# Nanobody substitutions against a DUF3052 domain-containing protein

The target is a DUF3052 domain-containing protein from Janibacter limosus.

Target sequence: MMGQSSAQGEDLARDAVSKLGFAKEQIVQEYGWDDDADEALRTAIEEVVGDPIEDEEYTGVVDAVILWWRDGDGDLTDALVDTLGTLAEGSSIVLLTPRPGQQDEVDPSEVDEAATTAGLHTSGNVMCSEYWVATRLAARKGVA

Starting nanobody, numbered sequentially along the chain: EVQLVESGGGLVQAGGSLRLSCVASGINLSGNFMAWYRQPPGNERDWVATIFRDLINYADSVKGRFTVSRDNAKNTLYLQMNSLEPEDTATYYCWDLQNSIWGQGTLVTVSS

Predicted structure:
Amino acid sequence: MMGQSSAQGEDLARDAVSKLGFAKEQIVQEYGWDDDADEALRTAIEEVVGDPIEDEEYTGVVDAVILWWRDGDGDLTDALVDTLGTLAEGSSIVLLTPRPGQQDEVDPSEVDEAATTAGLHTSGNVMCSEYWVATRLAARKGVA
Amino acid sequence: EVQLVESGGGLVQAGGSLRLSCVASGINLSGNFMAWYRQPPGNERDWVATIFRDLINYADSVKGRFTVSRDNAKNTLYLQMNSLEPEDTATYYCWDLQNSIWGQGTLVTVSS
């Protein structure tokens, strides 16, 4: 079973990277990393962008942020706001939360509420692995 | 534009069965990650089951009693609930991951 799980994980990671809009030469910064982070996804992102993912200490402008966040990690709104400091205008956050059915899953309504409070909206969701779901968050269009 | 509408809830005696439906409009459910959740009165919402392509998972509390299926021609997700227990009393919701949308819920009451 382990071998099949690894192959399925690589397929999900590649599919997710394609759908999440990562592109060559982007600078990607990572928040909330821990040893439960999905290595297949991280590798797939790095392969597409062509550089290692930057850690939280990076101070340059980035093209995308990935945020690993689990139930119990605190206030999601605050976490989202914290990721905006280095993000280029018009870029997006990829929020990574445990999928429905996991012990530390995040209620989908909580994601929507936190995103709205942080001035963001969801613009796409995709399974990244057997454990992780990616939610693409972008600045809300127009005040009009 | 995109809607999920649950139906099929009602009052049933313990040991009975119900089939819930979740009909989608504005999206195609084929291949989507879909979930059933339930919210017992006065409690937090609990995960019940997921379906993604051919992968189906269930909460331990419903394994062997509940079955998820999908009818692509009718754009409908089903939850067949057998051997119902009073603890299954809840409002049942379907959720679509790709669009991040909930249905309005359908109430299931299991009397002892």

All structures and outcomes here are computed predictions, with no experimental confirmation.

## A35P and N99Q

Neither A35 in the binder's CDR1 nor N99 in its CDR3 touches the target consistently. The model says this mutant leaves the interface about as strong, so the starting design remains the current lead.

P35 rests against target P100, and binder N57 and Q98 gain hydrogen bonds, but binder T50 loses its contact with that proline. The gains and loss may cancel.

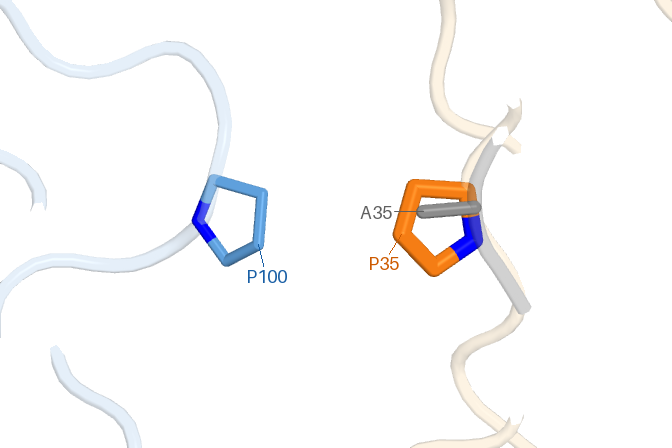
A35P beside target P100, with the old side chain gray, the new one orange and the target blue. Throughout, dashed lines are the polar contacts of just the one model drawn; the description keeps to bonds found in a majority of the models.

## L97R and S100A

In CDR3, L97 lies against target V126, M127 and V133, while S100 grazes target D112 and N125. In terms of predicted binding, the mutant is a large step backward.

No reliable placement emerges. A charged arginine probably suits this greasy patch poorly, though alanine may contribute to the loss.

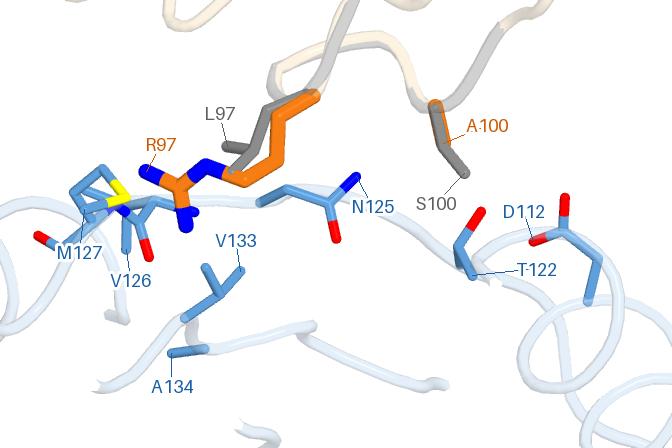
L97R and S100A, laid onto the earlier design's pose, near target D112, N125, V126, M127 and V133.

## R53S and L97Y

R53 in CDR2 brushes target L12, and L97 occupies the hydrophobic patch. These substitutions likely make a looser binder than the current lead.

The model cannot place this mutant with confidence. Tyrosine's rigid ring may fit badly where leucine sat.

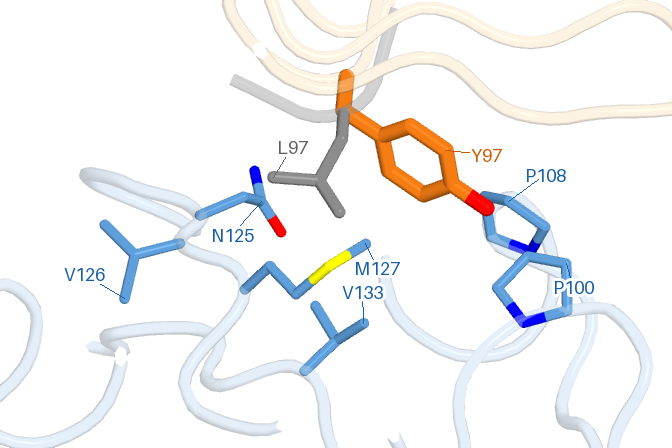
L97Y among target P100, N125, V126, M127 and V133.

## R53L and S100K

Both binder residues make only light contacts, R53 with target L12 and S100 with target D112 and N125. The mutant looks like a much worse binder in the prediction.

Its pose is uncertain. Lysine could in principle pair with target D112, but may be too long for the space.

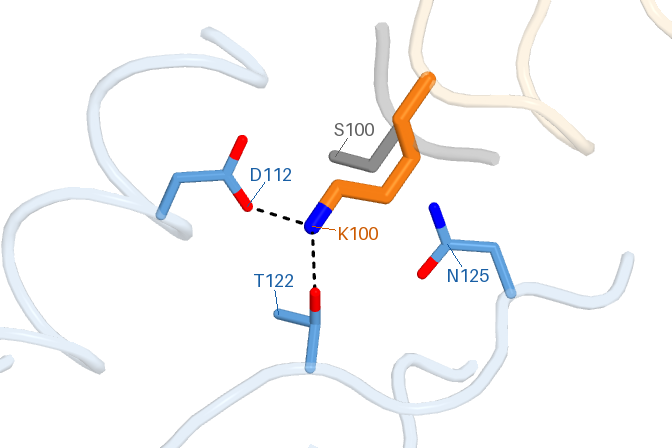
S100K near target D112, T122 and N125.

## L55E and S100N

L55 in CDR2 has no consistent partner, and S100 skims target D112 and N125. The model says the pair strengthens the interface, and this mutant becomes the current lead.

E55 forms a salt bridge with target R99, while N100 lightly touches target P108, D112, T122 and N125. The new charge pair is a plausible reason, although neither substitution is tested alone.

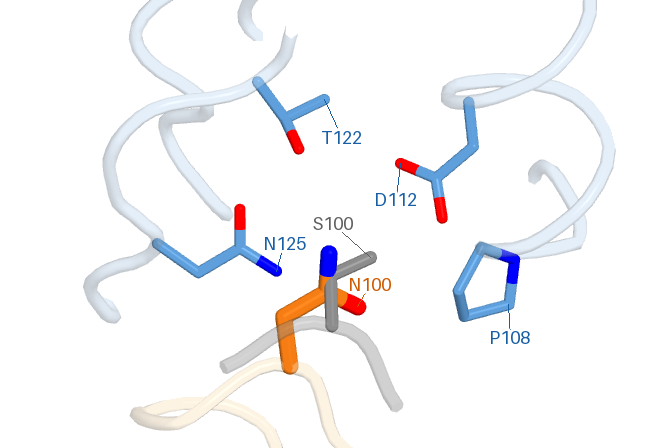
S100N near target P108, D112, T122 and N125.

## W95Y and Q98P

In CDR3, W95 sits against target P100 and P108, and Q98 just reaches target N125. For predicted binding, the mutant improves on the current lead and replaces it, carrying L55E and S100N along.

Y95 keeps the contact with target P108 and hydrogen-bonds to target N125, whose backbone also pairs with that of P98. Binder L97 trades target V126 for target P100, and framework Y37 gains a hydrogen bond to target E105. Tyrosine supplies a hydroxyl, and proline may stiffen the loop in a shape that suits the target's strand.

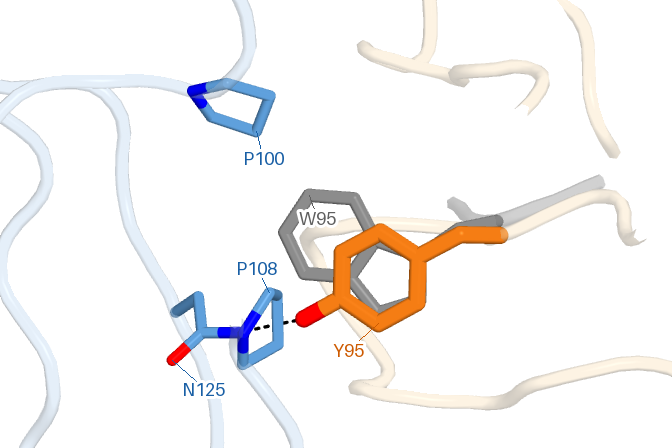
W95Y beside target P100, P108 and N125.

## F52I and L97V

F52 in CDR2 covers target L12 and M127. L97 now contacts target P100, N125 and V133, with a backbone hydrogen bond to that asparagine. The substitutions likely make a far looser binder.

No dependable pose is found. Both replacements are smaller and branch close to the backbone, so they may leave hydrophobic gaps.

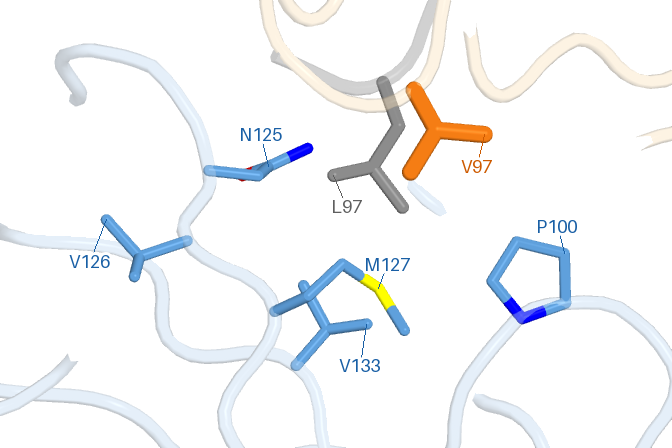
L97V among target P100, N125, V126, M127 and V133.

## L97I and P98N

These neighboring binder residues both hydrogen-bond to target N125 through their backbones. The mutant looks far worse than the current lead as a modelled binder.

Both bonds survive, but I97 rests only on target P100, losing target V133, and binder Y95 loses its hydrogen bond. Side-chain shape and loop stiffness may matter even when the backbone bonds persist.

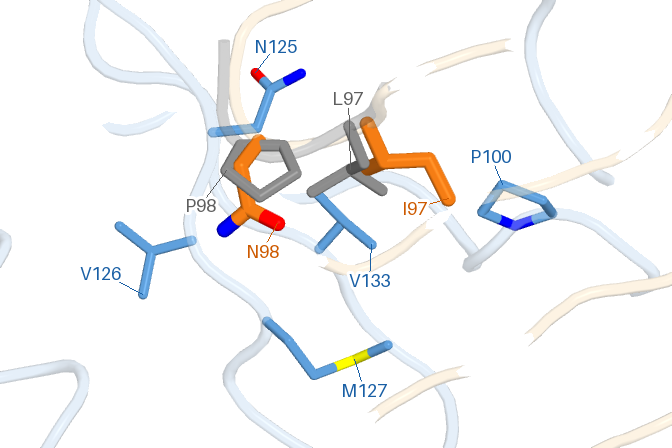
L97I and P98N near target P100, N125 and V133.

## Y95V and N100H

Y95 contacts target P108 and N125, while binder N100, in the current lead, hydrogen-bonds to target D112 and T122. The model says the mutant greatly weakens the interface.

Its placement is unreliable. Valine lacks tyrosine's reach and hydroxyl, and histidine may not reproduce asparagine's bonding geometry.

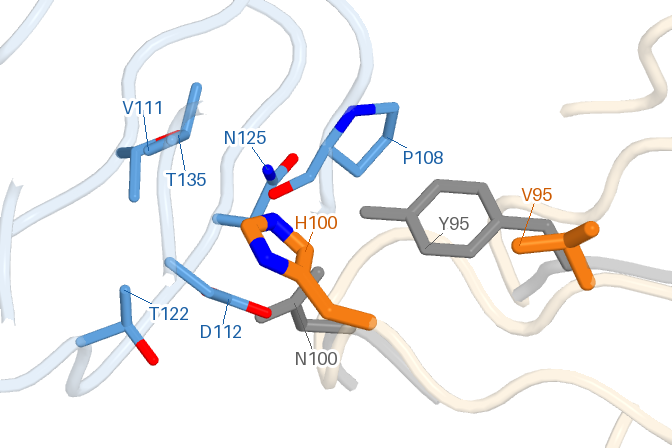
Y95V and N100H near target P108, D112, T122 and N125.

## P98Q and N100S

These substitutions restore two starting residues. P98 pairs with the backbone of target N125, and N100 bonds to target D112 and T122. In predicted binding, the mutant is a step backward.

Q98 and S100 make only glancing contacts, and binder Y95 loses its bond to target N125. This suggests that the polar network around CDR3 helps hold the complex together.

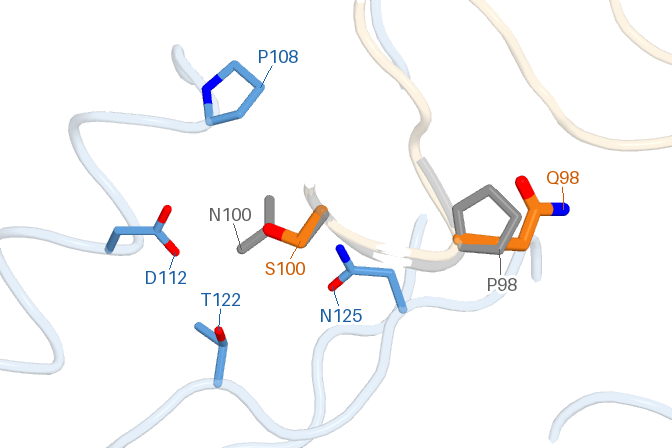
P98Q and N100S near target D112, T122 and N125.

## F33I and E55W

F33 in CDR1 spans target R99, P100 and M127, and E55 pairs with that arginine. The substitutions likely loosen binding considerably.

I33 reaches only target M127, and W55 finds no stable partner. Releasing target R99 from both sides probably outweighs a new hydrogen bond from binder T50 to the backbone of target P100.

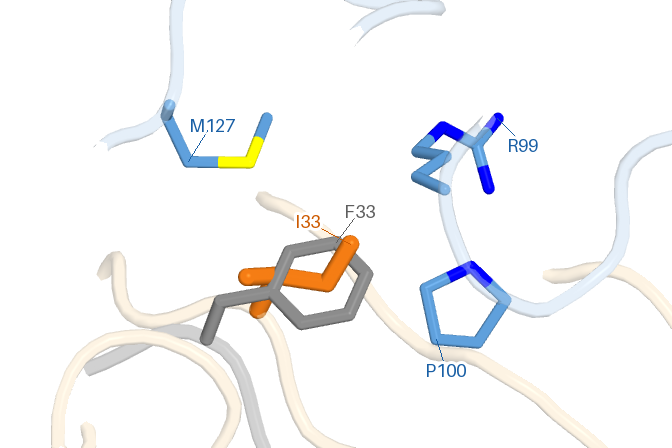
F33I beside target R99, P100 and M127.

## L97T and N100H

L97 fills the space by target P100 and V133, and binder N100 bonds to target D112 and T122. The prediction makes this mutant look like a much poorer binder.

The model settles on no convincing arrangement. Threonine offers little hydrophobic surface, and histidine may disturb the polar site.

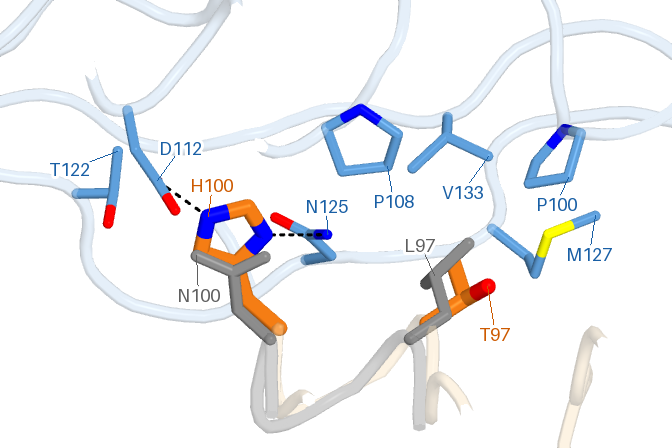
L97T and N100H near target P100, D112, T122 and V133.

## F33L and Y95W

F33 touches target R99, P100 and M127, while Y95 lies on target P108 and bonds to target N125. The model says the pair weakens the interface.

L33 loses target R99, and W95 contacts both target prolines without the hydrogen bond. Framework R45 also loses its salt bridge to target D107 and hydrogen bond to target S109. Recovered contact between binder L97 and target V126 apparently cannot compensate.

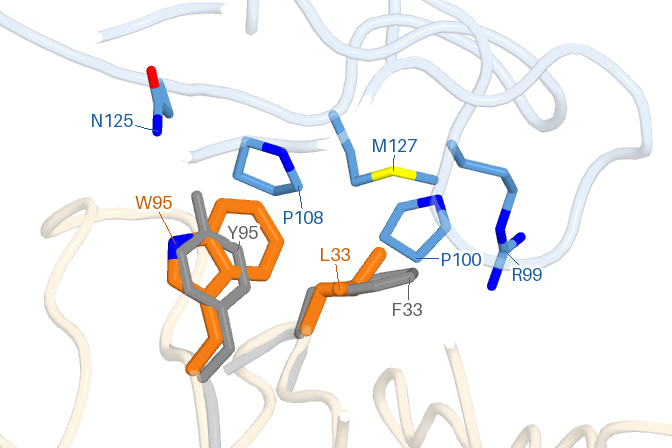
F33L and Y95W near target R99, P100, P108, N125 and M127.

## F52W and R53L

F52 lies on target L12 and M127, and R53 grazes the same leucine. For predicted binding, the mutant is neither a gain nor a loss, and the current lead is kept.

W52 preserves both contacts, while L53 has no lasting partner. A larger ring seems tolerated and R53 dispensable, which points toward S100K as the problem in the earlier R53L mutant.

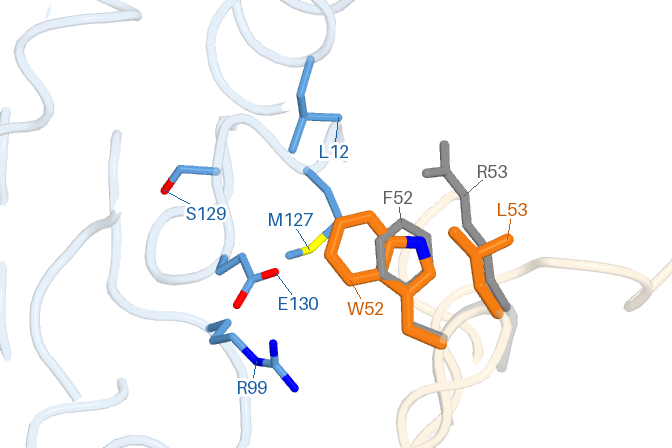
F52W and R53L near target L12 and M127.

## A35F and L97N

A35 just touches target P100, which L97 also contacts along with target N125 and V133. These substitutions likely make a much looser binder.

The pose is unresolved. Phenylalanine may crowd the target proline, while asparagine brings a polar amide to a largely nonpolar site.

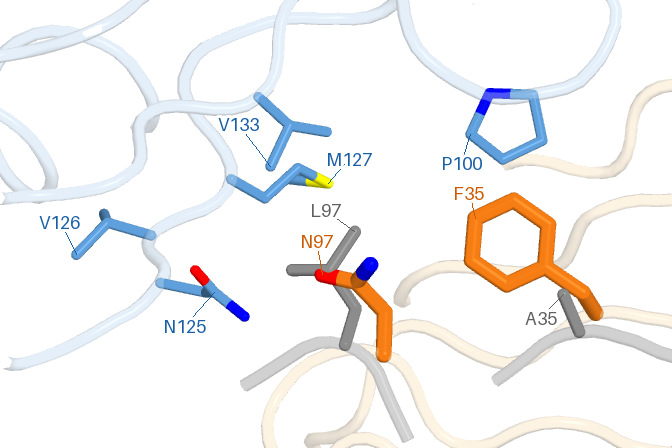
A35F and L97N near target P100, N125 and V133.

## F52Y and L97M

F52 contacts target L12 and M127, and L97 contacts target P100, N125 and V133. The mutant looks like a worse binder than the current lead in the model.

Y52 loses target L12. M97 keeps the backbone hydrogen bond and reaches target M127, but gives up target P100. Either lost hydrophobic contact could explain the decline.

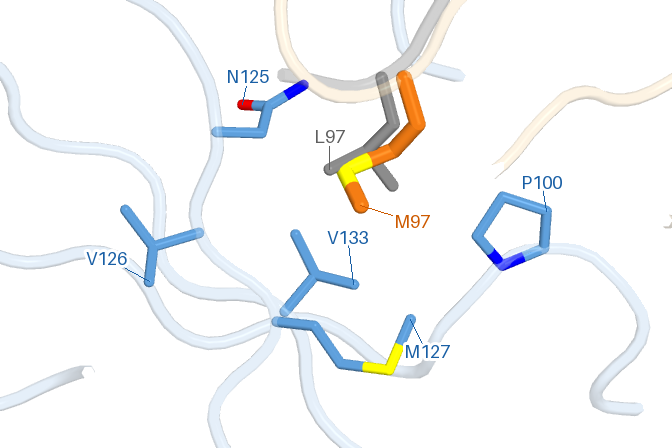
L97M among target P100, N125, M127 and V133.

## F33M and P98Q

F33 rests on target R99, P100 and M127, and P98 pairs with the backbone of target N125. The model says these substitutions weaken the interface.

M33 retains all those partners, but Q98 loses the backbone bond and binder F52 slips off target L12. Both P98Q mutants fall behind, consistent with proline holding the loop in place.

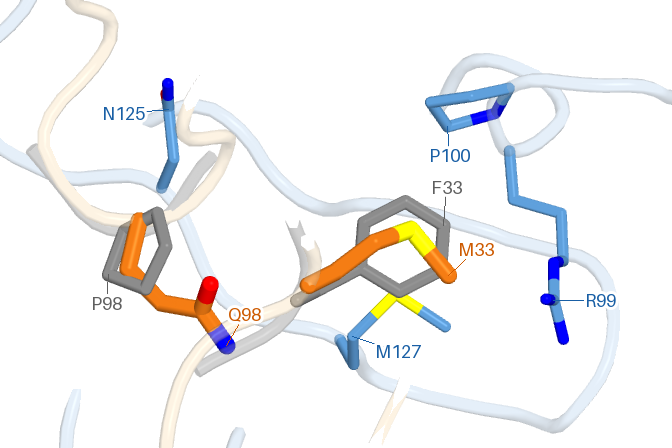
F33M and P98Q near target R99, P100, N125 and M127.

## F52I and N57A

In CDR2, F52 covers target L12 and M127, while N57 brushes target R99. In predicted binding, the mutant is a large step backward.

I52 keeps only target M127, A57 makes no regular contact, and binder E55 loses its salt bridge. Isoleucine may be too short to span the patch, and N57 may help position the target arginine.

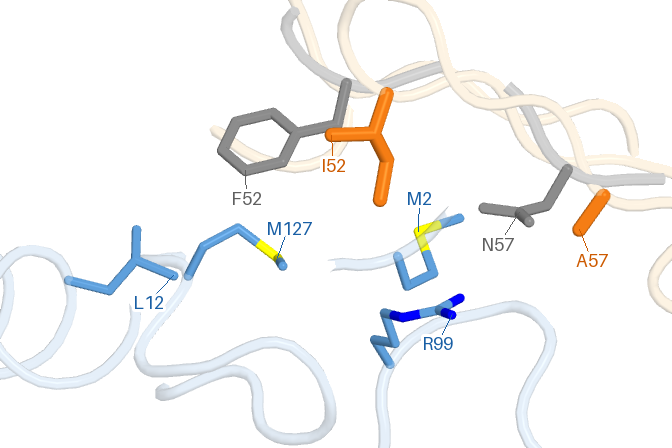
F52I and N57A near target L12, R99 and M127.

## The final design and what the target wants

The best design carries L55E, W95Y, Q98P and S100N. It is predicted to bind far better than the starting nanobody, with moderate confidence in the interface.

Final sequence: EVQLVESGGGLVQAGGSLRLSCVASGINLSGNFMAWYRQPPGNERDWVATIFRDEINYADSVKGRFTVSRDNAKNTLYLQMNSLEPEDTATYYCYDLPNNIWGQGTLVTVSS

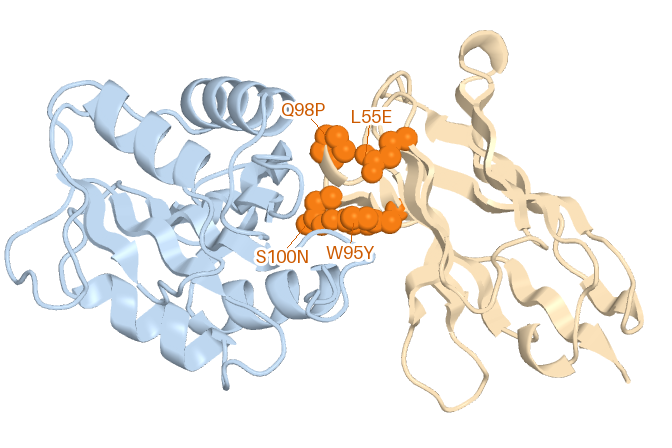
The final complex, with the target pale blue, the binder pale orange and the side chains that differ from the start as orange spheres.

The predictions favor hydrophobic cover over target P100, M127, V133 and L12. The binder provides it with F33, L97 and phenylalanine or tryptophan at 52, supported by framework W47 and by T50. Every mutant replacing L97 or F33 does worse, although each includes a second substitution that could share the blame.

Around this core, the predictions favor well-placed polar groups. Binder E55 pairs with target R99, Y95 and the backbones of L97 and P98 bond to target N125, and N100 bridges target D112 and T122. Framework Y37, R45 and W102 engage target E105, D107, P108 and S109.

The modelled results argue against polar or differently shaped side chains at binder position 97, isoleucine at 33 or 52, and lysine or histidine at 100. They also discourage giving up the acid at 55, the tyrosine at 95 or the proline at 98.